# Minibinder variants against a prenyltransferase/squalene oxidase repeat-containing protein

The target is a prenyltransferase/squalene oxidase repeat-containing protein from Streptosporangiales.

Target sequence: MERRPAAGDRYRPVMARLGGWLASRQRADGAWDDRWHASPYYATASCALALDDYGSPENAGSVRRAVAWVLDTQRPDGSWGRWEGTPEESAYALQTLLLTRAGDDPRLARAAAEGYRFLRGADLDSQPALWHDKDLYSPRAVVRAAVLASLHLAECDQRVSILIRS

Starting binder: GDELEEAFRRSLQRFLAIIMMFDEDEPEDLLEDIAEDTEDDEIPSVINSVTRAFKDAKDSFGGSDLPSFFAFFFAFFF

The two are predicted to dock like this:
Amino acid sequence: MERRPAAGDRYRPVMARLGGWLASRQRADGAWDDRWHASPYYATASCALALDDYGSPENAGSVRRAVAWVLDTQRPDGSWGRWEGTPEESAYALQTLLLTRAGDDPRLARAAAEGYRFLRGADLDSQPALWHDKDLYSPRAVVRAAVLASLHLAECDQRVSILIRS
Amino acid sequence: GDELEEAFRRSLQRFLAIIMMFDEDEPEDLLEDIAEDTEDDEIPSVINSVTRAFKDAKDSFGGSDLPSFFAFFFAFFF
């Protein structure tokens, strides 16, 4: 009588193929582009968070490269953005830094604190349209939720909260 | 005792949903190869379920509110 293989033996090979495919789509600079967002910060956050949450060792390099890319592309005012610093792109960048386990870069806490300060002062009602189907648009509720979540993450992160004390 | 299998299924569903952010044609070939190579009949069922849910959700939003579509789509699975 043949026994059914354990879940790990059944799922891990498939997860490895999918993770490898995602890694193959990662740009040399560490970011990902998607079909739907004009800027790479959404896709990079989505891919890095999923790979990190699953936690397979072969994906750890991709997550570290994504974090490094986010750190390397921070603007002087603490924001992130492809054409200009925006609250939406800054929220996705902060999520990449704060929700992944690749937190050993010495720049991370200060970068996140500077991003928090940018978001804290941002006008969420005047952001550029970054999502597209036929034209570019800005979905206010989703963007606002991402920004508020990112502010909360920074306020609750022990590495960051001491730097942003008010 | 299916807690570990449910965790793997959720991870698979999440990877599949994220892959849909890319070119639909390219992931389609990958997903067909996985379904043909696996000896487990449940993995093809999960792939089909996520693919159908993605298309149904996309049709419901008409493609005009993609960030809300993605937030809704992920919440549907998590």

All structures, and all gains, losses and neutral effects described here, are computed rather than measured.

## S11→I and L66→F

Replacing binder residues S11→I and L66→F makes predicted binding weaker than that of the starting design, which remains the reference. In helix 1, I11 keeps the serine's contact with target M15 and adds Y54. In helix 4, F66 extends from target W36 to W131, D133 and Y137. However, binder F8 loses target R12 and Y54, so the added bulk may disturb existing packing.

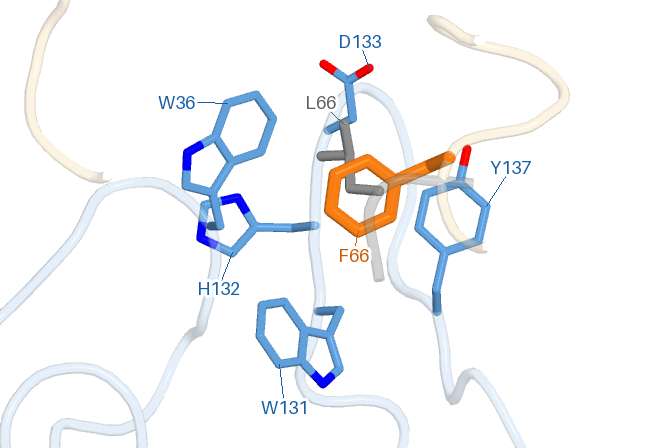
L66→F near target W36, W131, D133 and Y137, with the old binder overlaid on the new pose, the old side chain gray, the new one orange and target residues blue. Each close-up shows one of several predicted models, with close polar atoms joined by dashes; only those that persist from model to model count as bonds in the text.

## F8→R, I43→V and D65→E

The variant containing F8→R, I43→V and D65→E is predicted to bind more loosely and is discarded. Binder F8 lies against target A7, G8, Y11, R12 and Y54. Arginine retains only Y11 and brings a positive charge near target R12, a likely liability. Binder V43 preserves packing with target Y11 and V14, while E65 has no lasting contact.

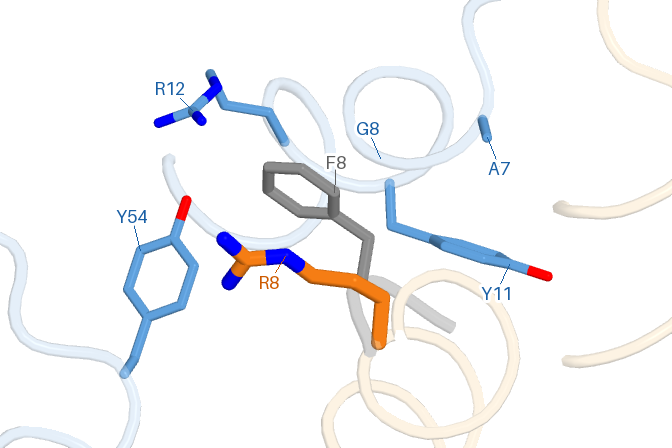
F8→R beside target A7, G8, Y11, R12 and Y54.

## F22→V, L66→V and P67→I

Carrying F22→V, L66→V and P67→I, the binder is expected to attach about as firmly, and the reference stands. In the loop after helix 1, V22 keeps target W21 and R25 but gives up L22, W32 and C47. New salt bridges from binder D23 and D25 to target R25 and R35, respectively, may compensate. Binder V66 and I67 retain target W36 and W131.

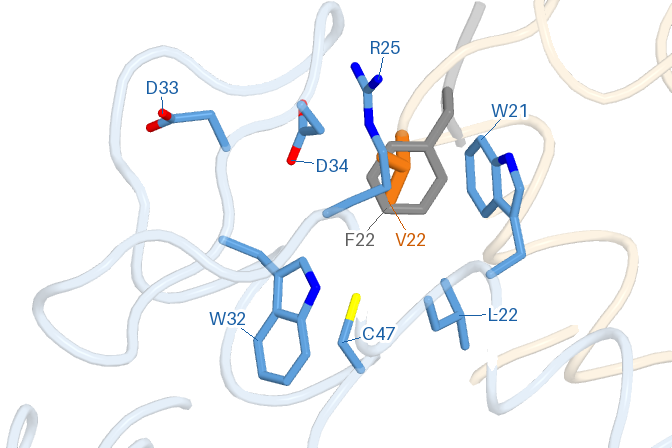
F22→V among target W21, L22, R25, W32 and C47.

## F15→Q and L30→R

What F15→Q and L30→R produce is much weaker predicted binding, and neither is kept. Binder F15 fills a largely nonpolar site formed by target M15, L18, G19, L22, A50, L51 and Y54. Glutamine packs only against L18, and its hydrogen bond to the A50 backbone probably cannot repay the lost burial. In helix 2, R30 loses target L18 and only grazes W21.

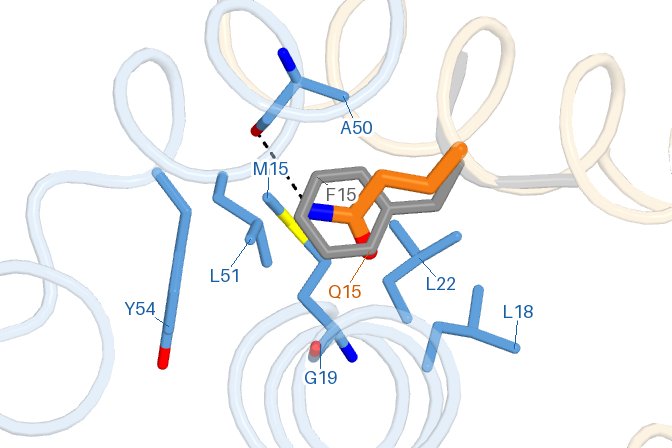
F15→Q among target M15, L18, L22, A50 and Y54.

## F8→W, F15→I and L30→E

With F8→W, F15→I and L30→E, predicted binding stays about level, leaving the reference unchanged. Binder W8 covers much the same surface as phenylalanine, exchanging target Y54 for M15. Unlike glutamine, I15 holds target M15, L22 and Y54 as well as L18, suggesting that nonpolar character matters more here than a ring. Binder E30 loses target L18 but keeps W21 and forms a salt bridge with R17.

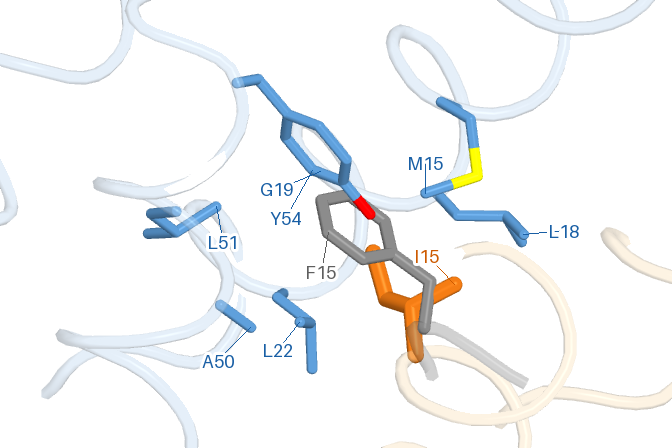
F15→I among target M15, L18, L22 and Y54.

## E5→N, L16→E and L31→F

With E5→N, L16→E and L31→F installed, the design is predicted to be an inferior binder and is dropped. Binder E5 packs against target A7 and Y11 and pairs with R10. The shorter, neutral asparagine sustains none of this, which may explain the decline. Binder E16 loses a marginal contact with target L18, while F31 gains a fuller one.

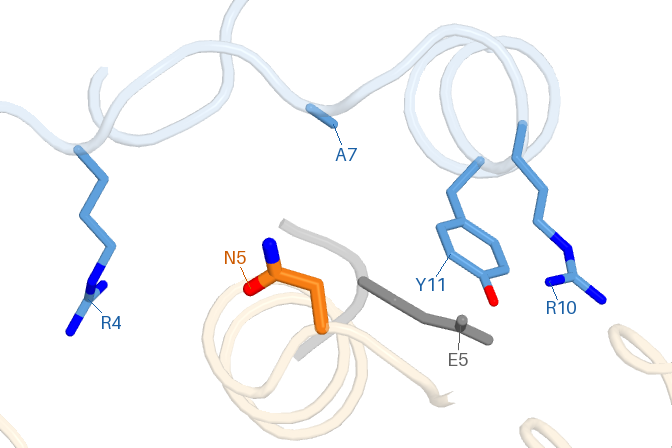
E5→N near target R4, A7, R10 and Y11.

## E5→M, F8→I and P67→G

Together, E5→M, F8→I and P67→G make predicted binding far weaker, and the reference is retained. Binder M5 still meets target A7 and Y11 but cannot form the R10 salt bridge. Binder I8 keeps only target Y11, as arginine did, suggesting a need for a broad aromatic face. Binder G67, lacking a side chain, merely brushes target W131 and Y137.

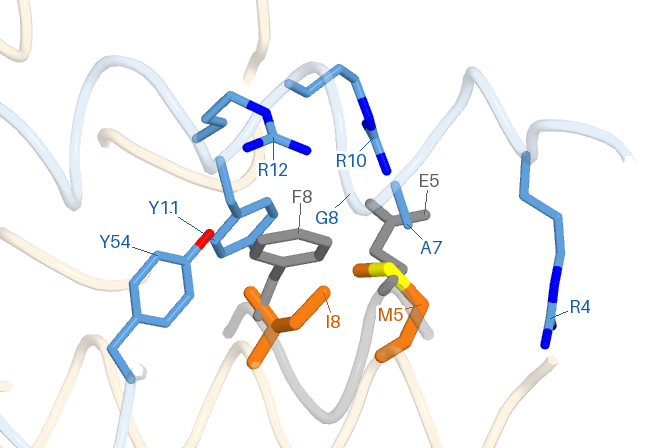
F8→I and E5→M beside target A7, R10, Y11, R12 and Y54.

## L12→F, I34→E and I43→W

The sequence containing L12→F, I34→E and I43→W is predicted to bind far more loosely and is set aside. In the reference, these binder residues, from helices 1, 2 and 3, cover target Y11, V14, M15, R17 and L18. The variant cannot be placed reliably, so its contacts are unknown. Crowding by the larger rings and a charge against nonpolar surface are both possible causes.

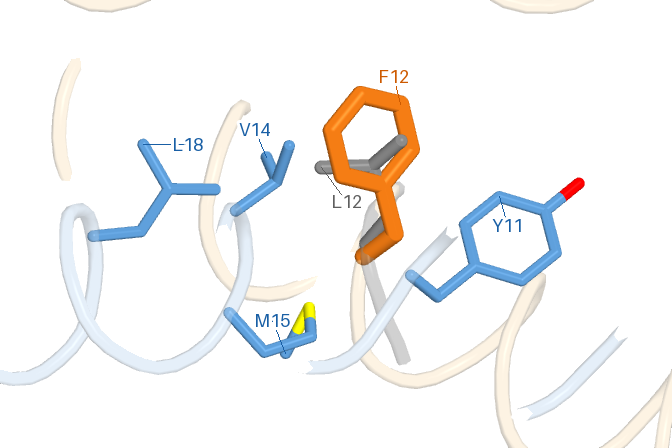
L12→F with target Y11, V14, M15 and L18.

## L30→A, D40→E and P67→R

Carrying L30→A, D40→E and P67→R, the binder is expected to attach much less firmly, and none is adopted. Binder A30 keeps target W21 but loses L18, without the salt bridge that glutamate offered in exchange. Binder loop residue D40 bridges target R4 and R10, whereas E40 pairs only with R10. Binder R67 leaves target W131. Any of these losses could contribute.

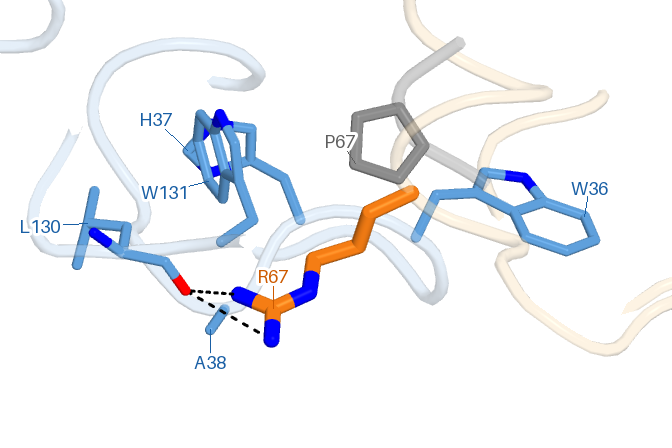
P67→R near target W36 and W131, with the old binder overlaid on the new pose.

## R9→L, R14→A and D33→S

The combination of R9→L, R14→A and D33→S produces weaker predicted binding and is not kept. Binder L9 loses a glancing contact with target Y11. Binder A14 trades target A50 and the D53 salt bridge for Y54, while S33 gains a hydrogen bond to target R17. Elsewhere, binder F8 loses target R12 and Y54, and binder L30 loses target L18, so the cost may be partly indirect.

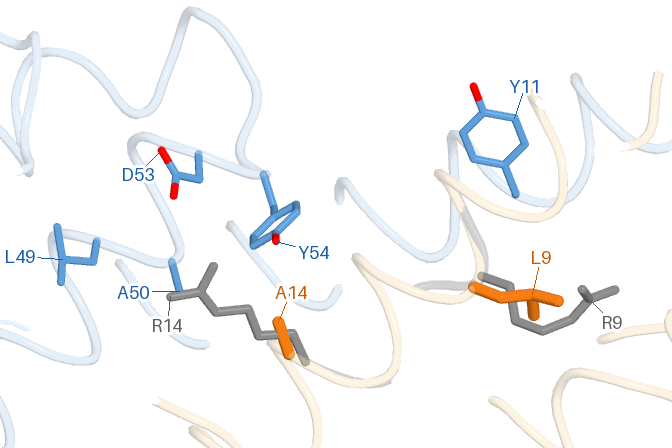
R14→A and R9→L near target Y11, A50, D53 and Y54.

## L30→F and L66→F

For L30→F with L66→F, predicted binding goes down, and the reference stands. Binder F30 adds target R17 to the leucine's contacts with L18 and W21, and F66 stays on target W36. Binder R14 loses target A50, but that also happens in neutral variants, so the contacts do not explain the decline.

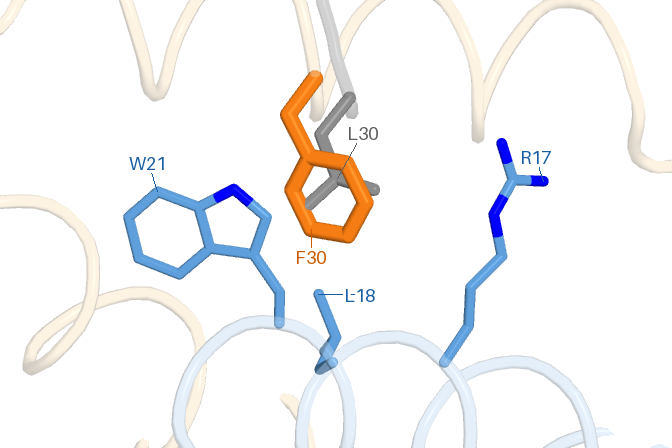
L30→F beside target R17, L18 and W21.

## S64→D, P67→L and F73→M

With S64→D, P67→L and F73→M installed, the design is predicted to be a roughly equivalent binder and does not replace the reference. Binder D64 approaches the like charge of target D133, L67 leaves target W131, and M73 skims target Y42. The salt bridge between binder R14 and target D53 also disappears, suggesting that it is dispensable.

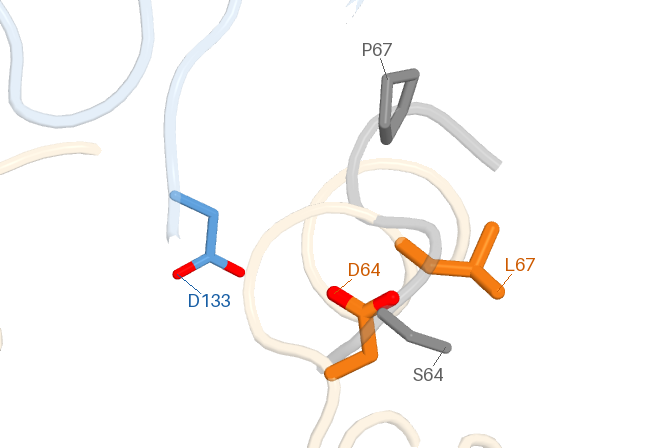
P67→L and S64→D with target D133, the old binder overlaid on the new pose.

## D33→W, E42→R and D65→W

Introducing D33→W, E42→R and D65→W makes predicted binding weaker, and the variant is discarded. In helix 3, the charge reversal puts binder R42 near target R4, where repulsion is plausible. Binder W33 packs against target R17, but neighboring binder I34 loses that contact. Binder W65 finds no stable partner.

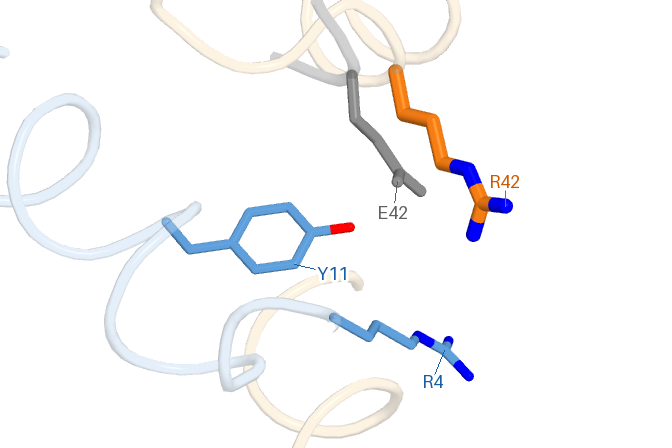
E42→R near target R4 and Y11.

## L4→E, R14→M and I34→V

The sequence containing L4→E, R14→M and I34→V is predicted to bind more tightly and becomes the reference. The local contacts do not explain this. Binder position 4 remains off the interface, M14 only grazes target A50 and D53, and V34 keeps target V14 and R17 but loses L18. The gain may come from helix 4, where binder F70, A71 and F74 newly meet target Y42, V142 and A45, respectively.

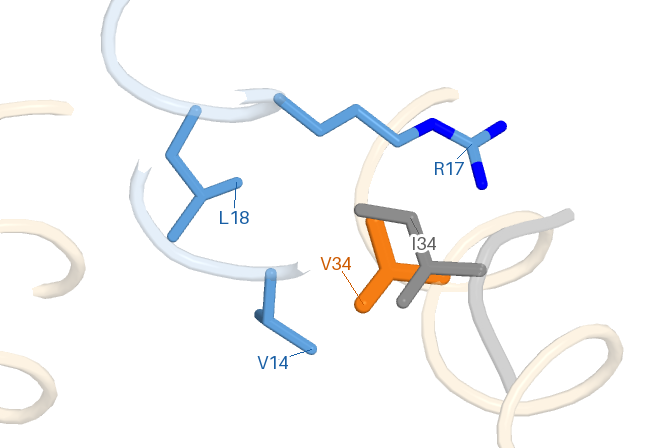
I34→V beside target V14, R17 and L18.

## L16→S and D33→S

Carrying L16→S and D33→S, the binder is expected to attach more firmly than the new reference, and both replacements are carried forward. Binder S16, like leucine, hardly touches target L18. Binder S33 turns a marginal contact with target R17 into a hydrogen bond, while binder S11, F15 and L31 gain target M15, L51 and L18, respectively. The same hydrogen bond accompanied a decline alongside R9→L and R14→A, so any benefit appears to depend on context.

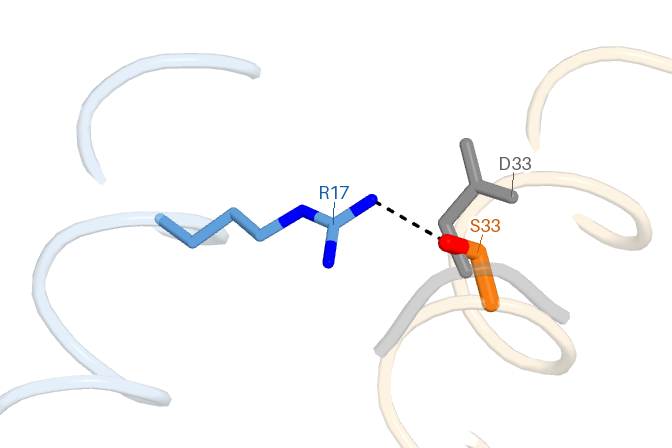
D33→S beside target R17.

## L30→F, L66→F and P67→K

What L30→F, L66→F and P67→K produce is weaker predicted binding, leaving the reference in place. Binder F30 again adds target R17, and F66 moves from target W36 to W131 and P139. Binder P67 now nestles among target W131, Y137, P139 and V142, all of which lysine abandons, probably because a charge suits that surface poorly. Binder M20 also loses its backbone hydrogen bond to target W36.

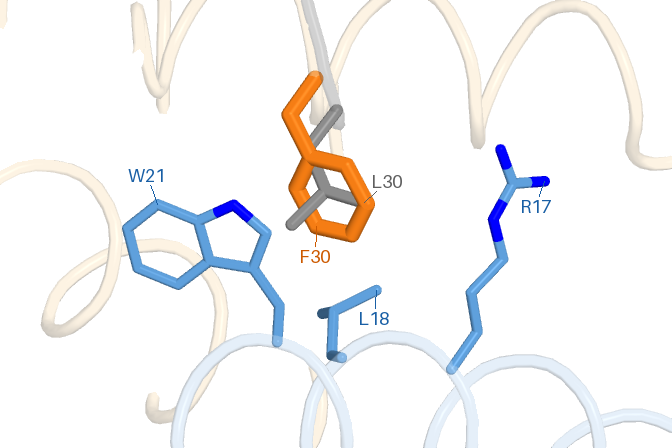
L30→F with target R17, L18 and W21.

## S11→I and S64→D

With S11→I and S64→D, predicted binding falls sharply, and neither is kept. The binder shifts on the target: I11 meets target V14 instead of M15, and binder E5 loses target A7 and R10. Binder D64 moves from the edge of target Y137 to that of D133. S64→D appeared earlier in a neutral variant, whereas both S11→I variants decline, so bulk at position 11 is the likelier cause.

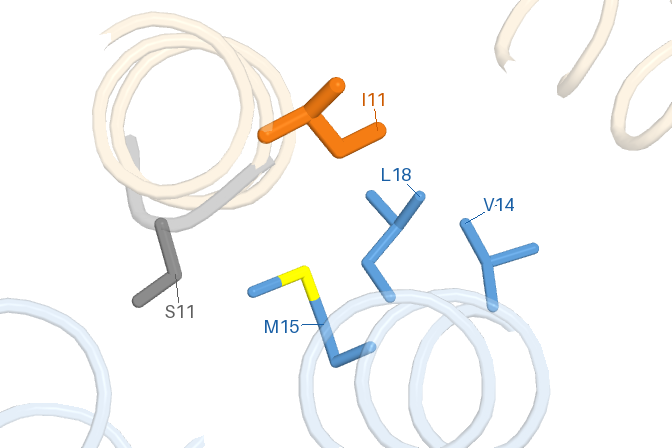
S11→I near target V14, M15 and L18, with the old binder overlaid on the new pose.

## I19→M and F22→L

With I19→M and F22→L installed, the design is predicted to be a far inferior binder and is dropped. Binder I19 and F22 together cover target L18, W21, L22, R25, W32 and C47. The pose changes, leaving M19 and L22 of the binder just brushing target W36 and R35. Since F22→V was tolerated with I19 intact, the cause may be I19→M or the simultaneous change of both neighbors.

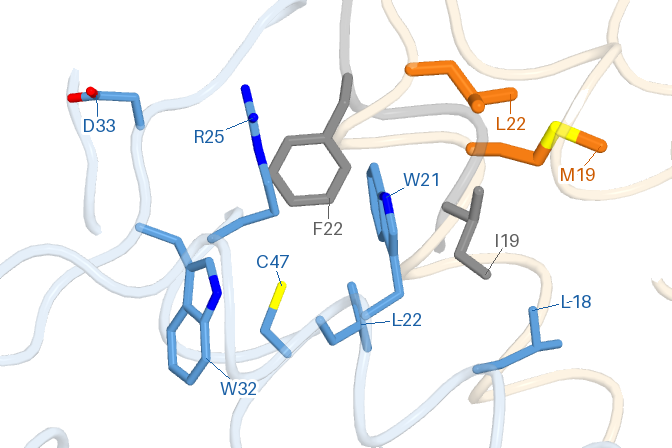
F22→L and I19→M near target L18, W21, L22, R25, W32 and C47.

## Final design

The best design carries L4→E, R14→M, L16→S, D33→S and I34→V. Its predicted binding is far stronger than that of the start, and its interface is modelled with confidence.

Final binder: GDEEEEAFRRSLQMFSAIIMMFDEDEPEDLLESVAEDTEDDEIPSVINSVTRAFKDAKDSFGGSDLPSFFAFFFAFFF

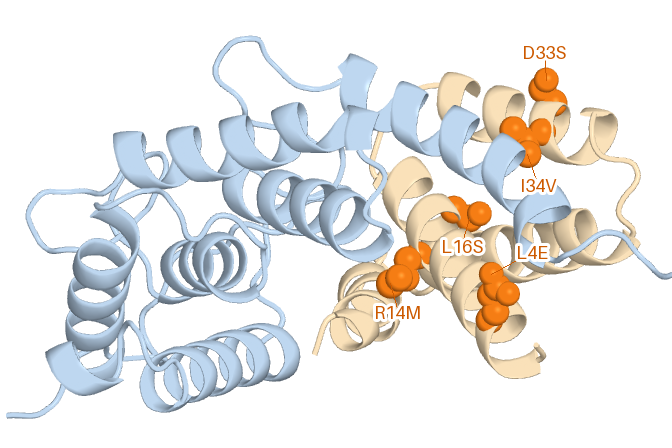
The final complex, with the target pale blue, the binder pale orange and side chains that differ from the start as orange spheres.

## What the predictions favor

Every variant combines replacements, so preferences at single positions are inferences.

The predictions favor a nonpolar core along binder helix 1 and the following loop. Position 8 suits a broad aromatic residue against target Y11 and R12, and position 15 a large nonpolar one among target M15, L18, L22 and Y54. Binder L12, I18, I19 and F22 extend this core, with F22 apparently able to shrink to valine. Binder M21 hydrogen-bonds to target R35, backbone to backbone. Binder L30, V34 and I43 supply moderate aliphatic bulk along target Y11, V14, L18 and W21.

Around this core, acidic or hydrogen-bonding groups are favored opposite the target's arginines: binder E5 and D40 at R10, D40 and E42 at R4, S33 and D37 at R17, and E26 at R25.

Helix 4 and the binder's tail provide a second nonpolar surface. Binder L66 and F70 meet target W36, P67 sits against target W131, and the untested F74, F77 and F78 cover a patch including target L49, Q95 and L99.

The predictions disfavor positive charge at binder positions 8, 30, 42 and 67, a polar residue at 15, loss of the acid at 5, isoleucine at 11, phenylalanine at 30 or 66, and changing 19 and 22 together. Larger side chains often add local contacts without improving predicted binding, whereas the retained replacements are similar in size to the originals or smaller.